Nanobody substitutions against a pre-crRNA processing endonuclease

The target, a pre-crRNA processing endonuclease: MNSTITFRVWGRQALFTDPVTKIGGEKFSYQVPTYEAIKGILKSIYWKPTLIWHIDKIRVMKPIRTQSKSTKPLDWNGGNTLAIYTFLQDVEYQVQAHFTWNEYWDELKNDRNLGKHMAIAERMLERGGRQDIFLGTRDCQGYVEPCEFGSPSRDGKAGFYDDIDNLDFGLMFHSFGYPEETGKHELISRFWQANMQYGVIEFPSVNDNTGRLKTRFIRNMQPEKPFKRGENVKPVEDEAKELGL

The starting binder, a nanobody (VHH) of 124 residues: QVQLVESGGGLVQPGGSLRLSCVASGFTLSSRNLKIIGWFRQAPGKEREGLSLINPDDGDKTSYSDSVKGRFTISRDNAKNTVYLQMNSLKPEDTAVYYCVAVLSGGPRPQAYWGQGTQVTVSS

In silico complex, binder last:
Amino acid sequence: MNSTITFRVWGRQALFTDPVTKIGGEKFSYQVPTYEAIKGILKSIYWKPTLIWHIDKIRVMKPIRTQSKSTKPLDWNGGNTLAIYTFLQDVEYQVQAHFTWNEYWDELKNDRNLGKHMAIAERMLERGGRQDIFLGTRDCQGYVEPCEFGSPSRDGKAGFYDDIDNLDFGLMFHSFGYPEETGKHELISRFWQANMQYGVIEFPSVNDNTGRLKTRFIRNMQPEKPFKRGENVKPVEDEAKELGL
Amino acid sequence: QVQLVESGGGLVQPGGSLRLSCVASGFTLSSRNLKIIGWFRQAPGKEREGLSLINPDDGDKTSYSDSVKGRFTISRDNAKNTVYLQMNSLKPEDTAVYYCVAVLSGGPRPQAYWGQGTQVTVSS
């Protein structure tokens, strides 16, 4: 099944955090996006419970630059405190991703139309996403557009790390595993030893069986409400027709 | 190994002054890896509160919470690898354990290091 989409995403700031670590009001960005953050961007472009997005790889186009700030918390509601934030500055990435059918929702089998989902996903990408794009937090606006993986940056330049054969980032958060994706009534987190080769980060698959992902139980969790086509999930054929697809 | 050691706490009357010191070891205050250094406090039963920070990553700008602005002054001495908090016009509400914090770059993301804290008690 060829469900591949490629695009670029960029913004003035990003805050890619470790969602399982808290240090008071402090939030420190990873140097590069997490798998979960890219998956969130894809969901903002286009998502239905019929499909699961998988991130294959990203290409880091700009120098990794951080800026620390000490200010009132971003979600501040009147307290007398300072928070420490370390943001990434001036980021741009190229992304290659694909989707598979969510086999947990057998009731959505009749919604598994590759051509329609691809057409809608590509149309939403051309429009800059179905929803607003954020880079790790709602205070970091992002932007997306179609892009061939391997093309020049938005400024017409080669990727900053294209000539660097290897750069290790250490242990990094990868993703959550939810009941509707894993088939288990639990929430897990996944970590991996992240690296970049010639400007490209190739993520391990969530189905990796080579030991690249370290999983950790967080808590018991029940799946979401059942999805039913024509009730809480609009048929993809109807959505495509509304867009002229 | 990164360590931060606070000193200068104690008992003081309302309106009094104290000067806290935080001596860093395992890194230098002039390091390009130092992103932020400064002071937090935590009173019993309350969340840790950020008071004053120096941001070498942003032109050595200083920040103060509204609760201490005008009364507290942060400074540093790179030669002694020490950061200070001058606390004037102390109030009973300032009673807390005061912590030094440093944020250093390294690894997949910056990391915060905390001292063990020094007790400040303001009472009659």
């Amino acid at each position: 099944m060829n469900s591949t989409i490629t695009f670029r995403v960029w913004g003035r700031q990003a805050l890619f955090t470790d969602p399982v670590t808290k240090i008071g009001g402090e939030k420190f960005s990873y140097q590069v996006p997490t798998y979960e953050a890219i998956k969130g961007i894809l969901k903002s472009i286009y998502w239905k419970p019929t499909l699961i997005w998988h991130i294959d790889k990203i290409r880091v186009m700009k120098p990794i630059r951080t800026q620390s700030k000490s200010t009132k918390p971003l979600d501040w509601n009147g307290g007398n405190t300072l928070a420490i934030y370390t943001f990434l500055q001036d980021v741009e990435y190229q992304v290659q991703a694909h989707f598979t059918w969510n086999e947990y929702w057998d009731e959505l089998k009749n919604d598994r139309n590759l051509g329609k989902h691809m057409a809608i996903a590509e149309r939403m990408l051309e429009r800059g996403g179905r929803q607003d794009i954020f880079l790790g937090t709602r205070d970091c606006q992002g932007y997306v557009e179609p892009c061939e993986f391997g093309s020049p940056s938005r400024d017409g330049k080669a990727g900053f790390y294209d000539d660097i054969d290897n750069l290790d980032f250490g242990l990094m958060f990868h993703s959550f595993g939810y009941p509707e994706e894993t088939g288990k009534h639990e929430l897990i987190s996944r970590f991996w030893q992240a690296n970049m080769q010639y400007g490209v980060i190739e993520f391990p698959s969530v189905n990796d069986n080579t030991g690249r992902l370290k999983t950790r139980f967080i808590r018991n969790m029940q799946p979401e409400k059942p999805f039913k086509r024509g009730e809480n999930v609009k048929p993809v054929e109807d959505e495509a027709k509304e867009l002229g697809l | 190994q990164v360590q931060l050691v606070e000193s200068g706490g104690g008992l003081v009357q309302p309106g009094g002054s104290l000067r806290l010191s935080c001596v860093a070891s395992g890194f230098t205050l002039s390091s390009r890896n130092l992103k932020i250094i400064g002071w937090f406090r935590q009173a019993p039963g309350k969340e840790r509160e950020g008071l004053s920070l120096i941001n070498p990553d942003d032109g050595d700008k200083t920040s103060y919470s509204d609760s201490v602005k005008g009364r507290f002054t942060i400074s540093r001495d790179n030669a002694k690898n020490t950061v200070y908090l001058q606390m004037n016009s102390l109030k009973p509400e300032d009673t807390a354990v005061y912590y030094c914090v440093a944020v250093l770059s390294g690894g997949p993301r910056p990391q915060a290091y905390w001292g063990q804290g020094t007790q400040v008690t303001v009472s009659s």

The site on the target combines strands and loops. Strand residues T66 to S70, L82, I84 and T86, with the nearby loop residues N80 and T81, mostly face the binder's CDR1, CDR2 and framework. The binder's CDR3 lies over target loop residues D18 and F28 to Q31 and reaches the strand that carries F169. Numbering runs sequentially along each chain and follows no antibody scheme.

The structures and binding effects described here may be plausible, but all are computed predictions and none has been measured. Each round makes one substitution in the current lead, the best design so far, and is judged against it.

Round 1. What does I36Q do in CDR1, where the binder's isoleucine rests against target S68 and I84? Result: The substitution is computed to be neutral, and the starting design remains the current lead. Glutamine keeps both contacts and adds hydrogen bonds to target S70 and the K69 backbone, while binder S63 loses its bond to S70. The gains and the loss may roughly cancel.

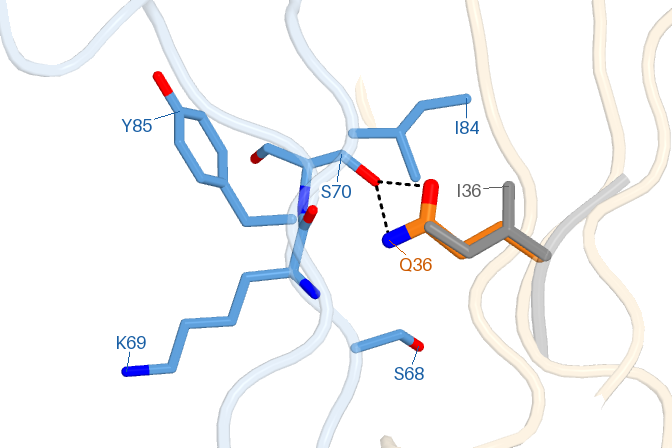
I36Q beside target S68, K69, S70 and I84, with the old side chain in gray, the new one in orange and target residues in blue. The close-ups each come from a single predicted structure, whose polar contacts are dashed; the description keeps to bonds found in a majority of the models.

Round 2. How does the design respond to P110V, at a CDR3 proline that sits against target F28 and T86? Result: The change is computed to be strongly unfavorable, so P110 stays. The variant cannot be placed reliably on the target, leaving no new contacts to examine. Proline restricts the backbone, and it may hold CDR3 in a shape that fits around F28.

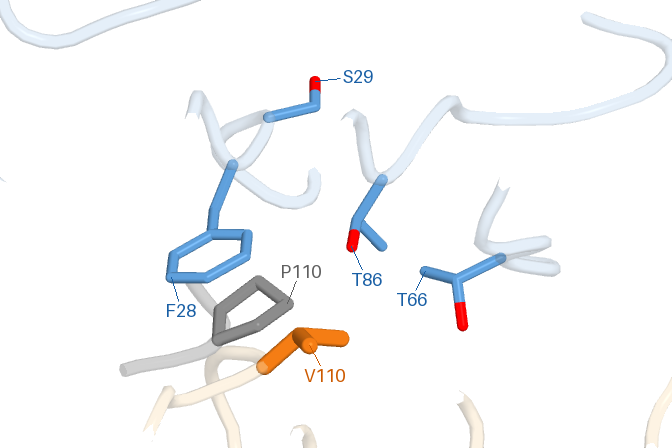
P110V with target F28, S29, T66 and T86.

Round 3. Binder L53, in CDR2, touches target S70, L82 and I84. What follows from L53I? Result: This swap is computed to be unfavorable and is dropped. No dependable model of the complex emerges. The two side chains match in size and are both hydrophobic, so shape is the likely cause: isoleucine may put its bulk where this surface has little room.

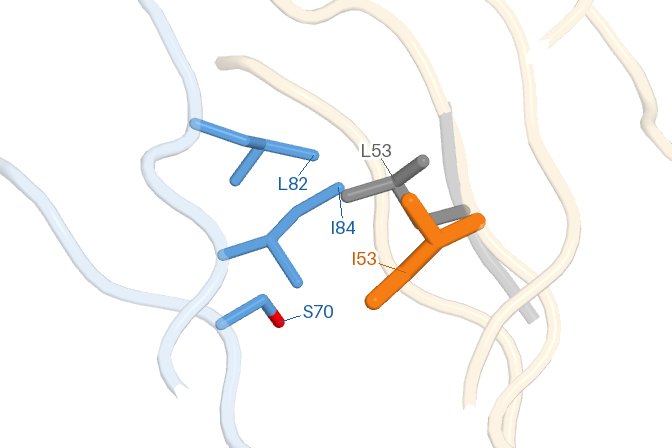
L53I with target S70, L82 and I84.

Round 4. What is the effect of D58M, at a CDR2 aspartate that only grazes target Q67? Result: Methionine here is computed to be strongly unfavorable, and D58 is retained. The binding arrangement becomes uncertain, and the faint original contact does not explain so large an effect. One possibility is that aspartate supports the CDR2 turn, as it often does in short loops.

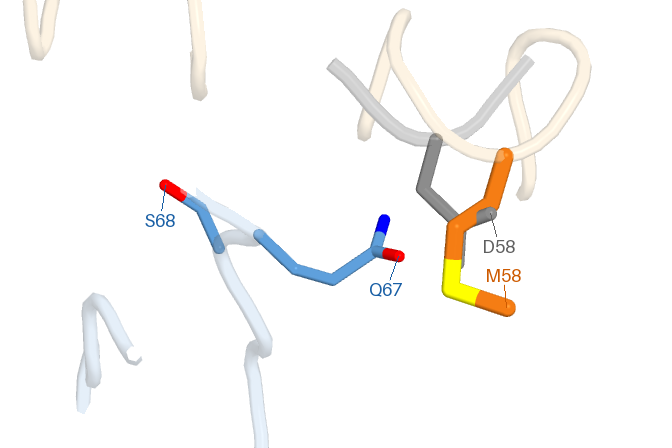
D58M near target Q67 and S68.

Round 5. In CDR2, N55 hydrogen-bonds to the backbone of target S68. What happens when N55Q lengthens the side chain by one carbon? Result: The effect is computed to be neutral, and the current lead keeps N55. Glutamine preserves the backbone bond and adds one to target S70. Either uncharged amide appears to serve, with the extra bond perhaps offset by the cost of ordering a longer chain.

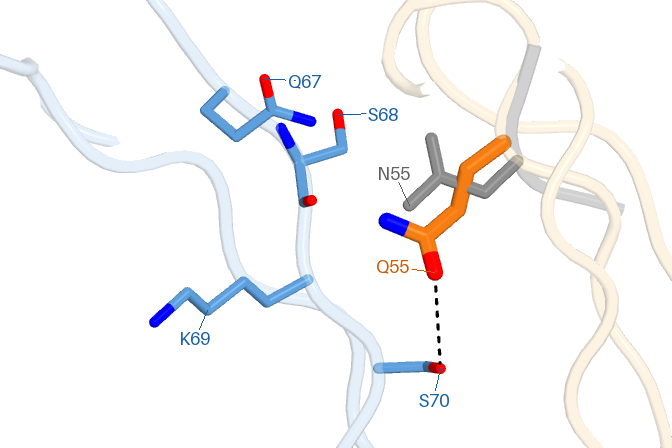
N55Q alongside target Q67, S68, K69 and S70.

Round 6. A112 in CDR3 lies against target F28. How does A112Y fare? Result: It is computed to be strongly unfavorable, and alanine stays. The modelling settles on no trustworthy placement for this variant. Binder V103, R109 and P110 also gather around F28, so there is probably room for a methyl group but not for a tyrosine ring.

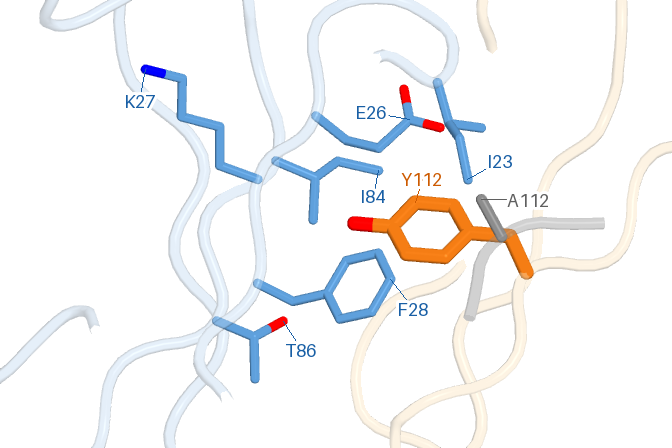
A112Y with target E26, K27, F28, I84 and T86.

Round 7. What comes of G107I, at a CDR3 glycine whose backbone hydrogen-bonds to target Q31? Result: The substitution is computed to be favorable, and this variant becomes the current lead. Isoleucine now leans on target F169, while the glycine's bond to Q31 and the backbone bond between binder P108 and Q31 both disappear. Covering the aromatic ring with a hydrophobic side chain seems to be worth more than those bonds.

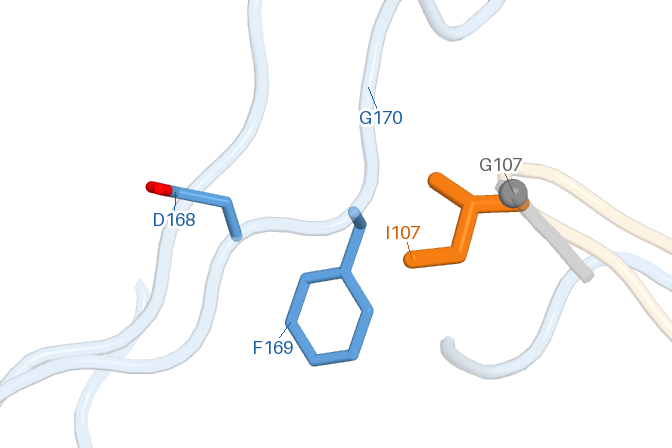
G107I beside target D168, F169 and G170.

Round 8. In the current lead, K35 of CDR1 hydrogen-bonds to target T66. What does reversing its charge with K35D do? Result: The reversal is computed to be unfavorable, so lysine is kept. Aspartate bonds to target S68 and no longer to T66. Lysine's reach may be what matters, although this one variant cannot separate length from charge.

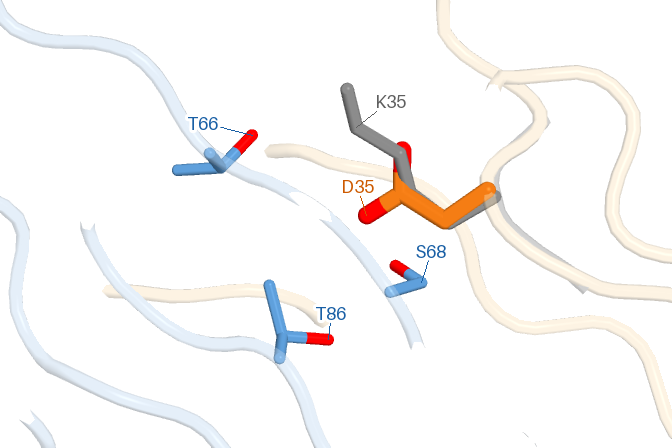
K35D with target T66, S68 and T86.

Round 9. How does R32S affect the design, given that this CDR1 arginine has no lasting contact with the target? Result: Serine is computed to be favorable and joins G107I in the current lead. It makes no lasting contact either, although binder S63 gains a hydrogen bond to the backbone of target S70. The contacts at position 32 do not explain the gain, which may come indirectly through the shape of CDR1.

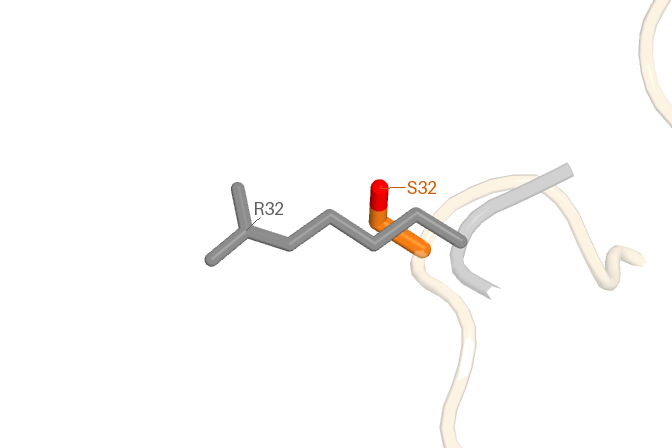
R32S, with no target residue near enough to be drawn.

Round 10. R109 in CDR3 forms a salt bridge with target D18, lies along F28 and Y30, and hydrogen-bonds to Y30. What is the outcome of R109W? Result: Tryptophan is computed to be strongly unfavorable and is not carried forward. Its contacts cannot be assigned, because the modelled complex is too uncertain. A broad, rigid ring system probably cannot follow the path that arginine's slender chain takes across these loop residues.

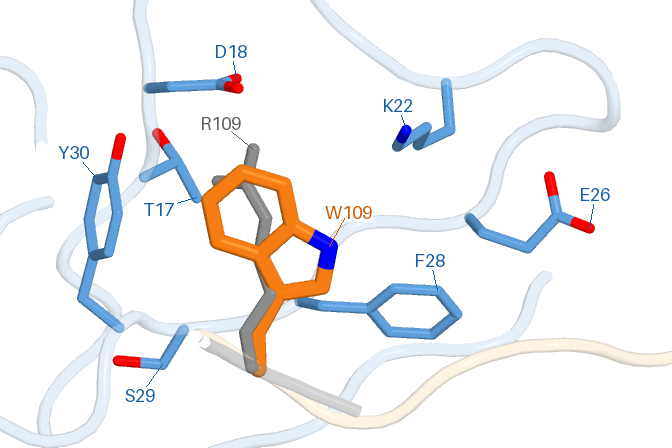
R109W with target D18, E26, F28, S29 and Y30.

Round 11. What does N55E do at the CDR2 asparagine that bonds to the backbone of target S68? Result: This substitution is computed to be strongly unfavorable, and N55 remains. Glutamate touches target K69 and bonds to the side chain and backbone of S70, and binder D66 gains contact with target N80. However, the bond to S68 goes, as do those from binder K35 to target T66 and from binder D57 to target Q67 and S68. Since the similarly sized glutamine is tolerated, the negative charge is the likely problem, perhaps because CDR2 already carries several aspartates.

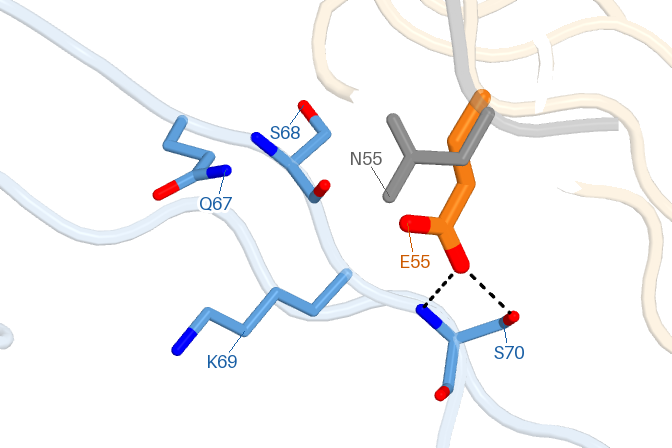
N55E alongside target Q67, S68, K69 and S70.

Round 12. P108 in CDR3 rests on target Y30. How does P108T compare? Result: The exchange is computed to be neutral, so the current lead keeps proline. Threonine holds the Y30 contact, pairs its backbone with that of target Q31, and bonds to the backbone of target F169. Elsewhere, the backbone of binder I107 bonds to Q31 and binder D66 meets target N80, while binder S63 loses its bond to the target S70 backbone. The added bonds may only repay the cost of losing bound water and proline's rigidity.

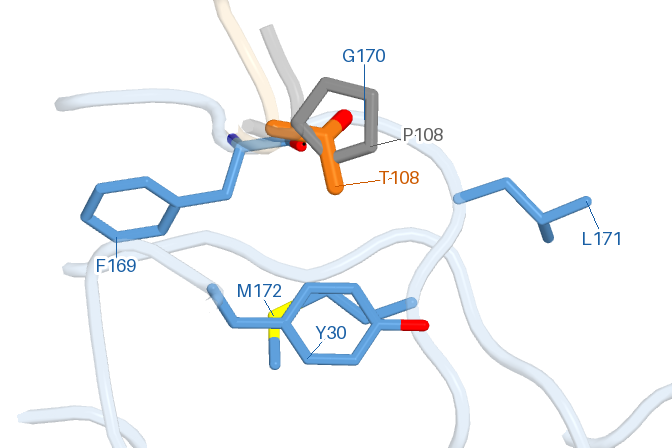
P108T with target Y30 and F169 to M172.

Round 13. What happens with L53T, which puts a smaller, polar residue where the CDR2 leucine meets target S70, L82 and I84? Result: Threonine is computed to be favorable and enters the current lead alongside R32S and G107I. It gives up L82 but still touches S70 and I84, and it hydrogen-bonds to S70. Binder S65 also gains contact with target T81, while binder S63 loses its bond to the S70 backbone. Threonine branches just as the unfavorable isoleucine does, so its advantage probably lies in its smaller size and its hydroxyl, which suit a partly polar patch.

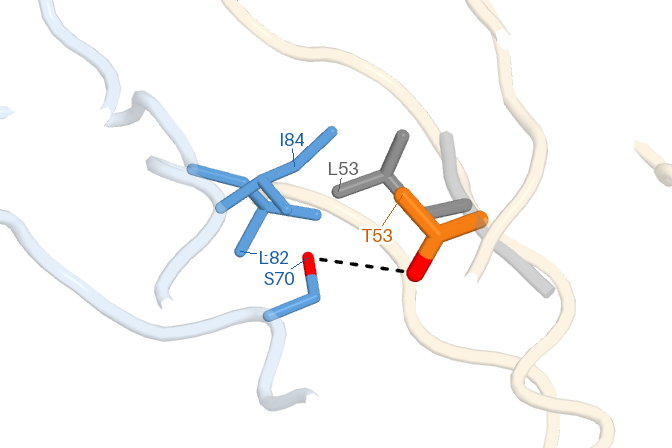
L53T with target S70, L82 and I84.

Round 14. Binder R109 now pairs with target D18, hydrogen-bonds to T21 and runs along F28, S29 and Y30. What does R109F bring? Result: The change is computed to be unfavorable, and arginine stays. Phenylalanine keeps F28 and Y30 but loses D18, T21 and S29, and binder I36 loses contact with target S68. As with tryptophan, a rigid ring seems a poor fit, though the smaller ring costs less.

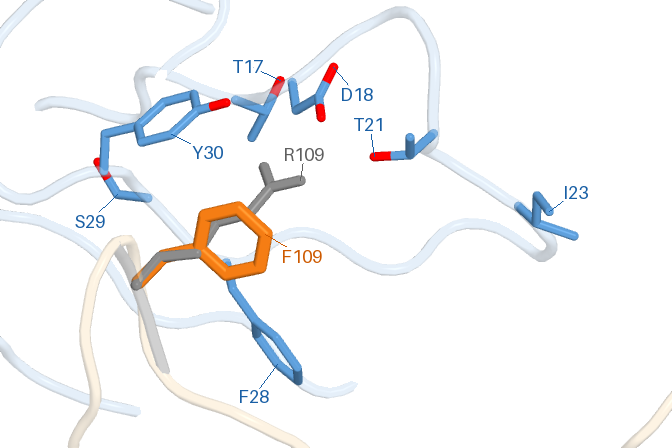
R109F with target D18, T21, F28, S29 and Y30.

Round 15. How does R109M fare in place of the same arginine, with its links to target D18, T21 and F28 to Y30? Result: Methionine is computed to be neutral, leaving the current lead unchanged. Like phenylalanine, it touches only F28 and Y30, and binder I36 again parts from target S68. The contacts alone therefore do not distinguish the two variants. The comparison suggests that a flexible, unbranched chain matters more here than the salt bridge.

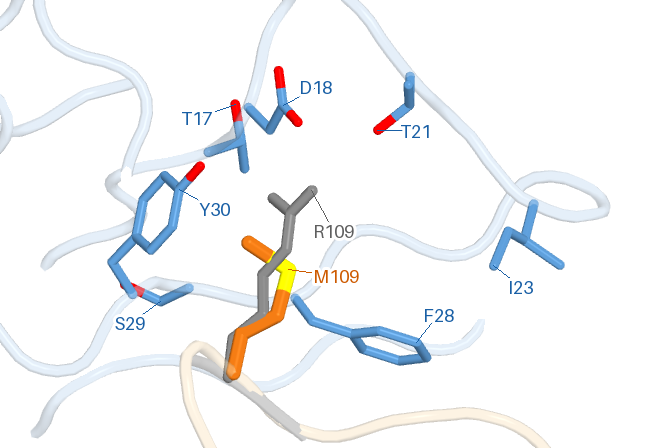
R109M with target D18, T21, F28, S29 and Y30.

Round 16. What is the effect of P108Q, at the CDR3 proline that contacts target Y30? Result: Glutamine is computed to be unfavorable, so P108 is retained. The new side chain leaves Y30, lies against target G170 and bonds to the L171 backbone, while the backbone of binder I107 gains a bond to target Q31. Proline and threonine both keep the Y30 contact, so its loss is a plausible cause.

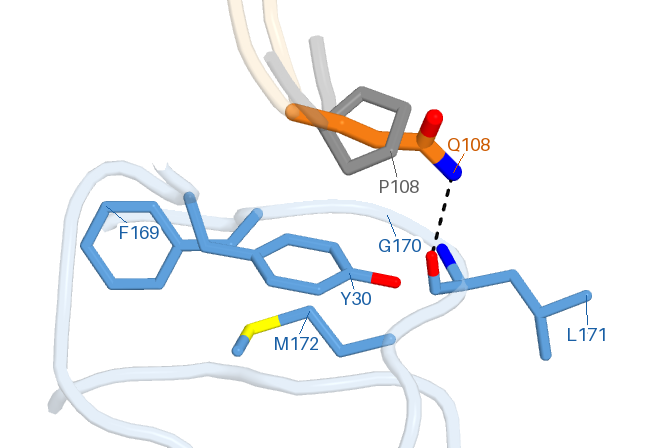
P108Q with target Y30 and F169 to M172.

The best design overall carries R32S, L53T and G107I. It is computed to be far more favorable than the starting design, and its interface is predicted with confidence.

Its sequence: QVQLVESGGGLVQPGGSLRLSCVASGFTLSSSNLKIIGWFRQAPGKEREGLSTINPDDGDKTSYSDSVKGRFTISRDNAKNTVYLQMNSLKPEDTAVYYCVAVLSGIPRPQAYWGQGTQVTVSS

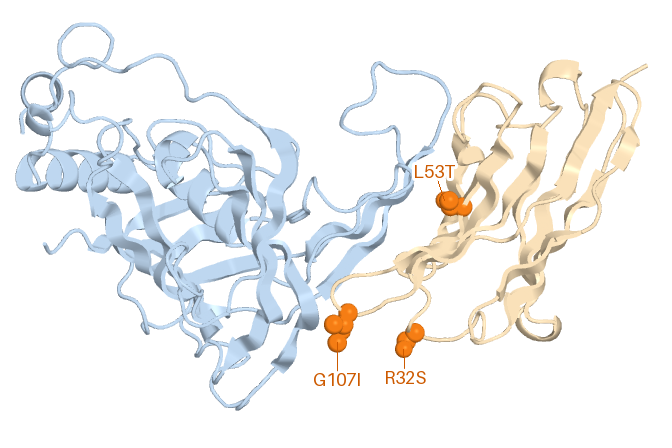
The whole final complex, with the target in pale blue, the binder in pale orange and the side chains from R32S, L53T and G107I as orange spheres.

What does this target want from a binder? The predictions favor a CDR3 that fits closely over the target's aromatic residues. That means hydrophobic isoleucine at binder position 107 against target F169, and compact proline or threonine at 108 against Y30. Position 109 is best served by a long, flexible chain, arginine or methionine, across target F28 and Y30. Proline at 110 and a small residue at 112 join binder V103 around F28.

Along the target's strands, the predictions favor a mix of packing and hydrogen bonding: lysine at 35 reaching target T66, isoleucine or glutamine at 36 on S68 and I84, threonine at 53 between S70 and I84, and an uncharged amide at 55 for the S68 backbone. The modelled framework also takes part, with binder F40 on target I84 and binder G50 bonded to target T81 and L82, though neither position is varied here. Away from the main contacts, serine is preferred to arginine at binder position 32, and aspartate to methionine at 58.

The predictions also argue against aromatic rings at 109 or 112, acidic residues at 35 or 55, valine at 110, isoleucine at 53 and glutamine at 108. Extra hydrogen bonds alone are a poor guide, since several variants add them with no gain in predicted binding.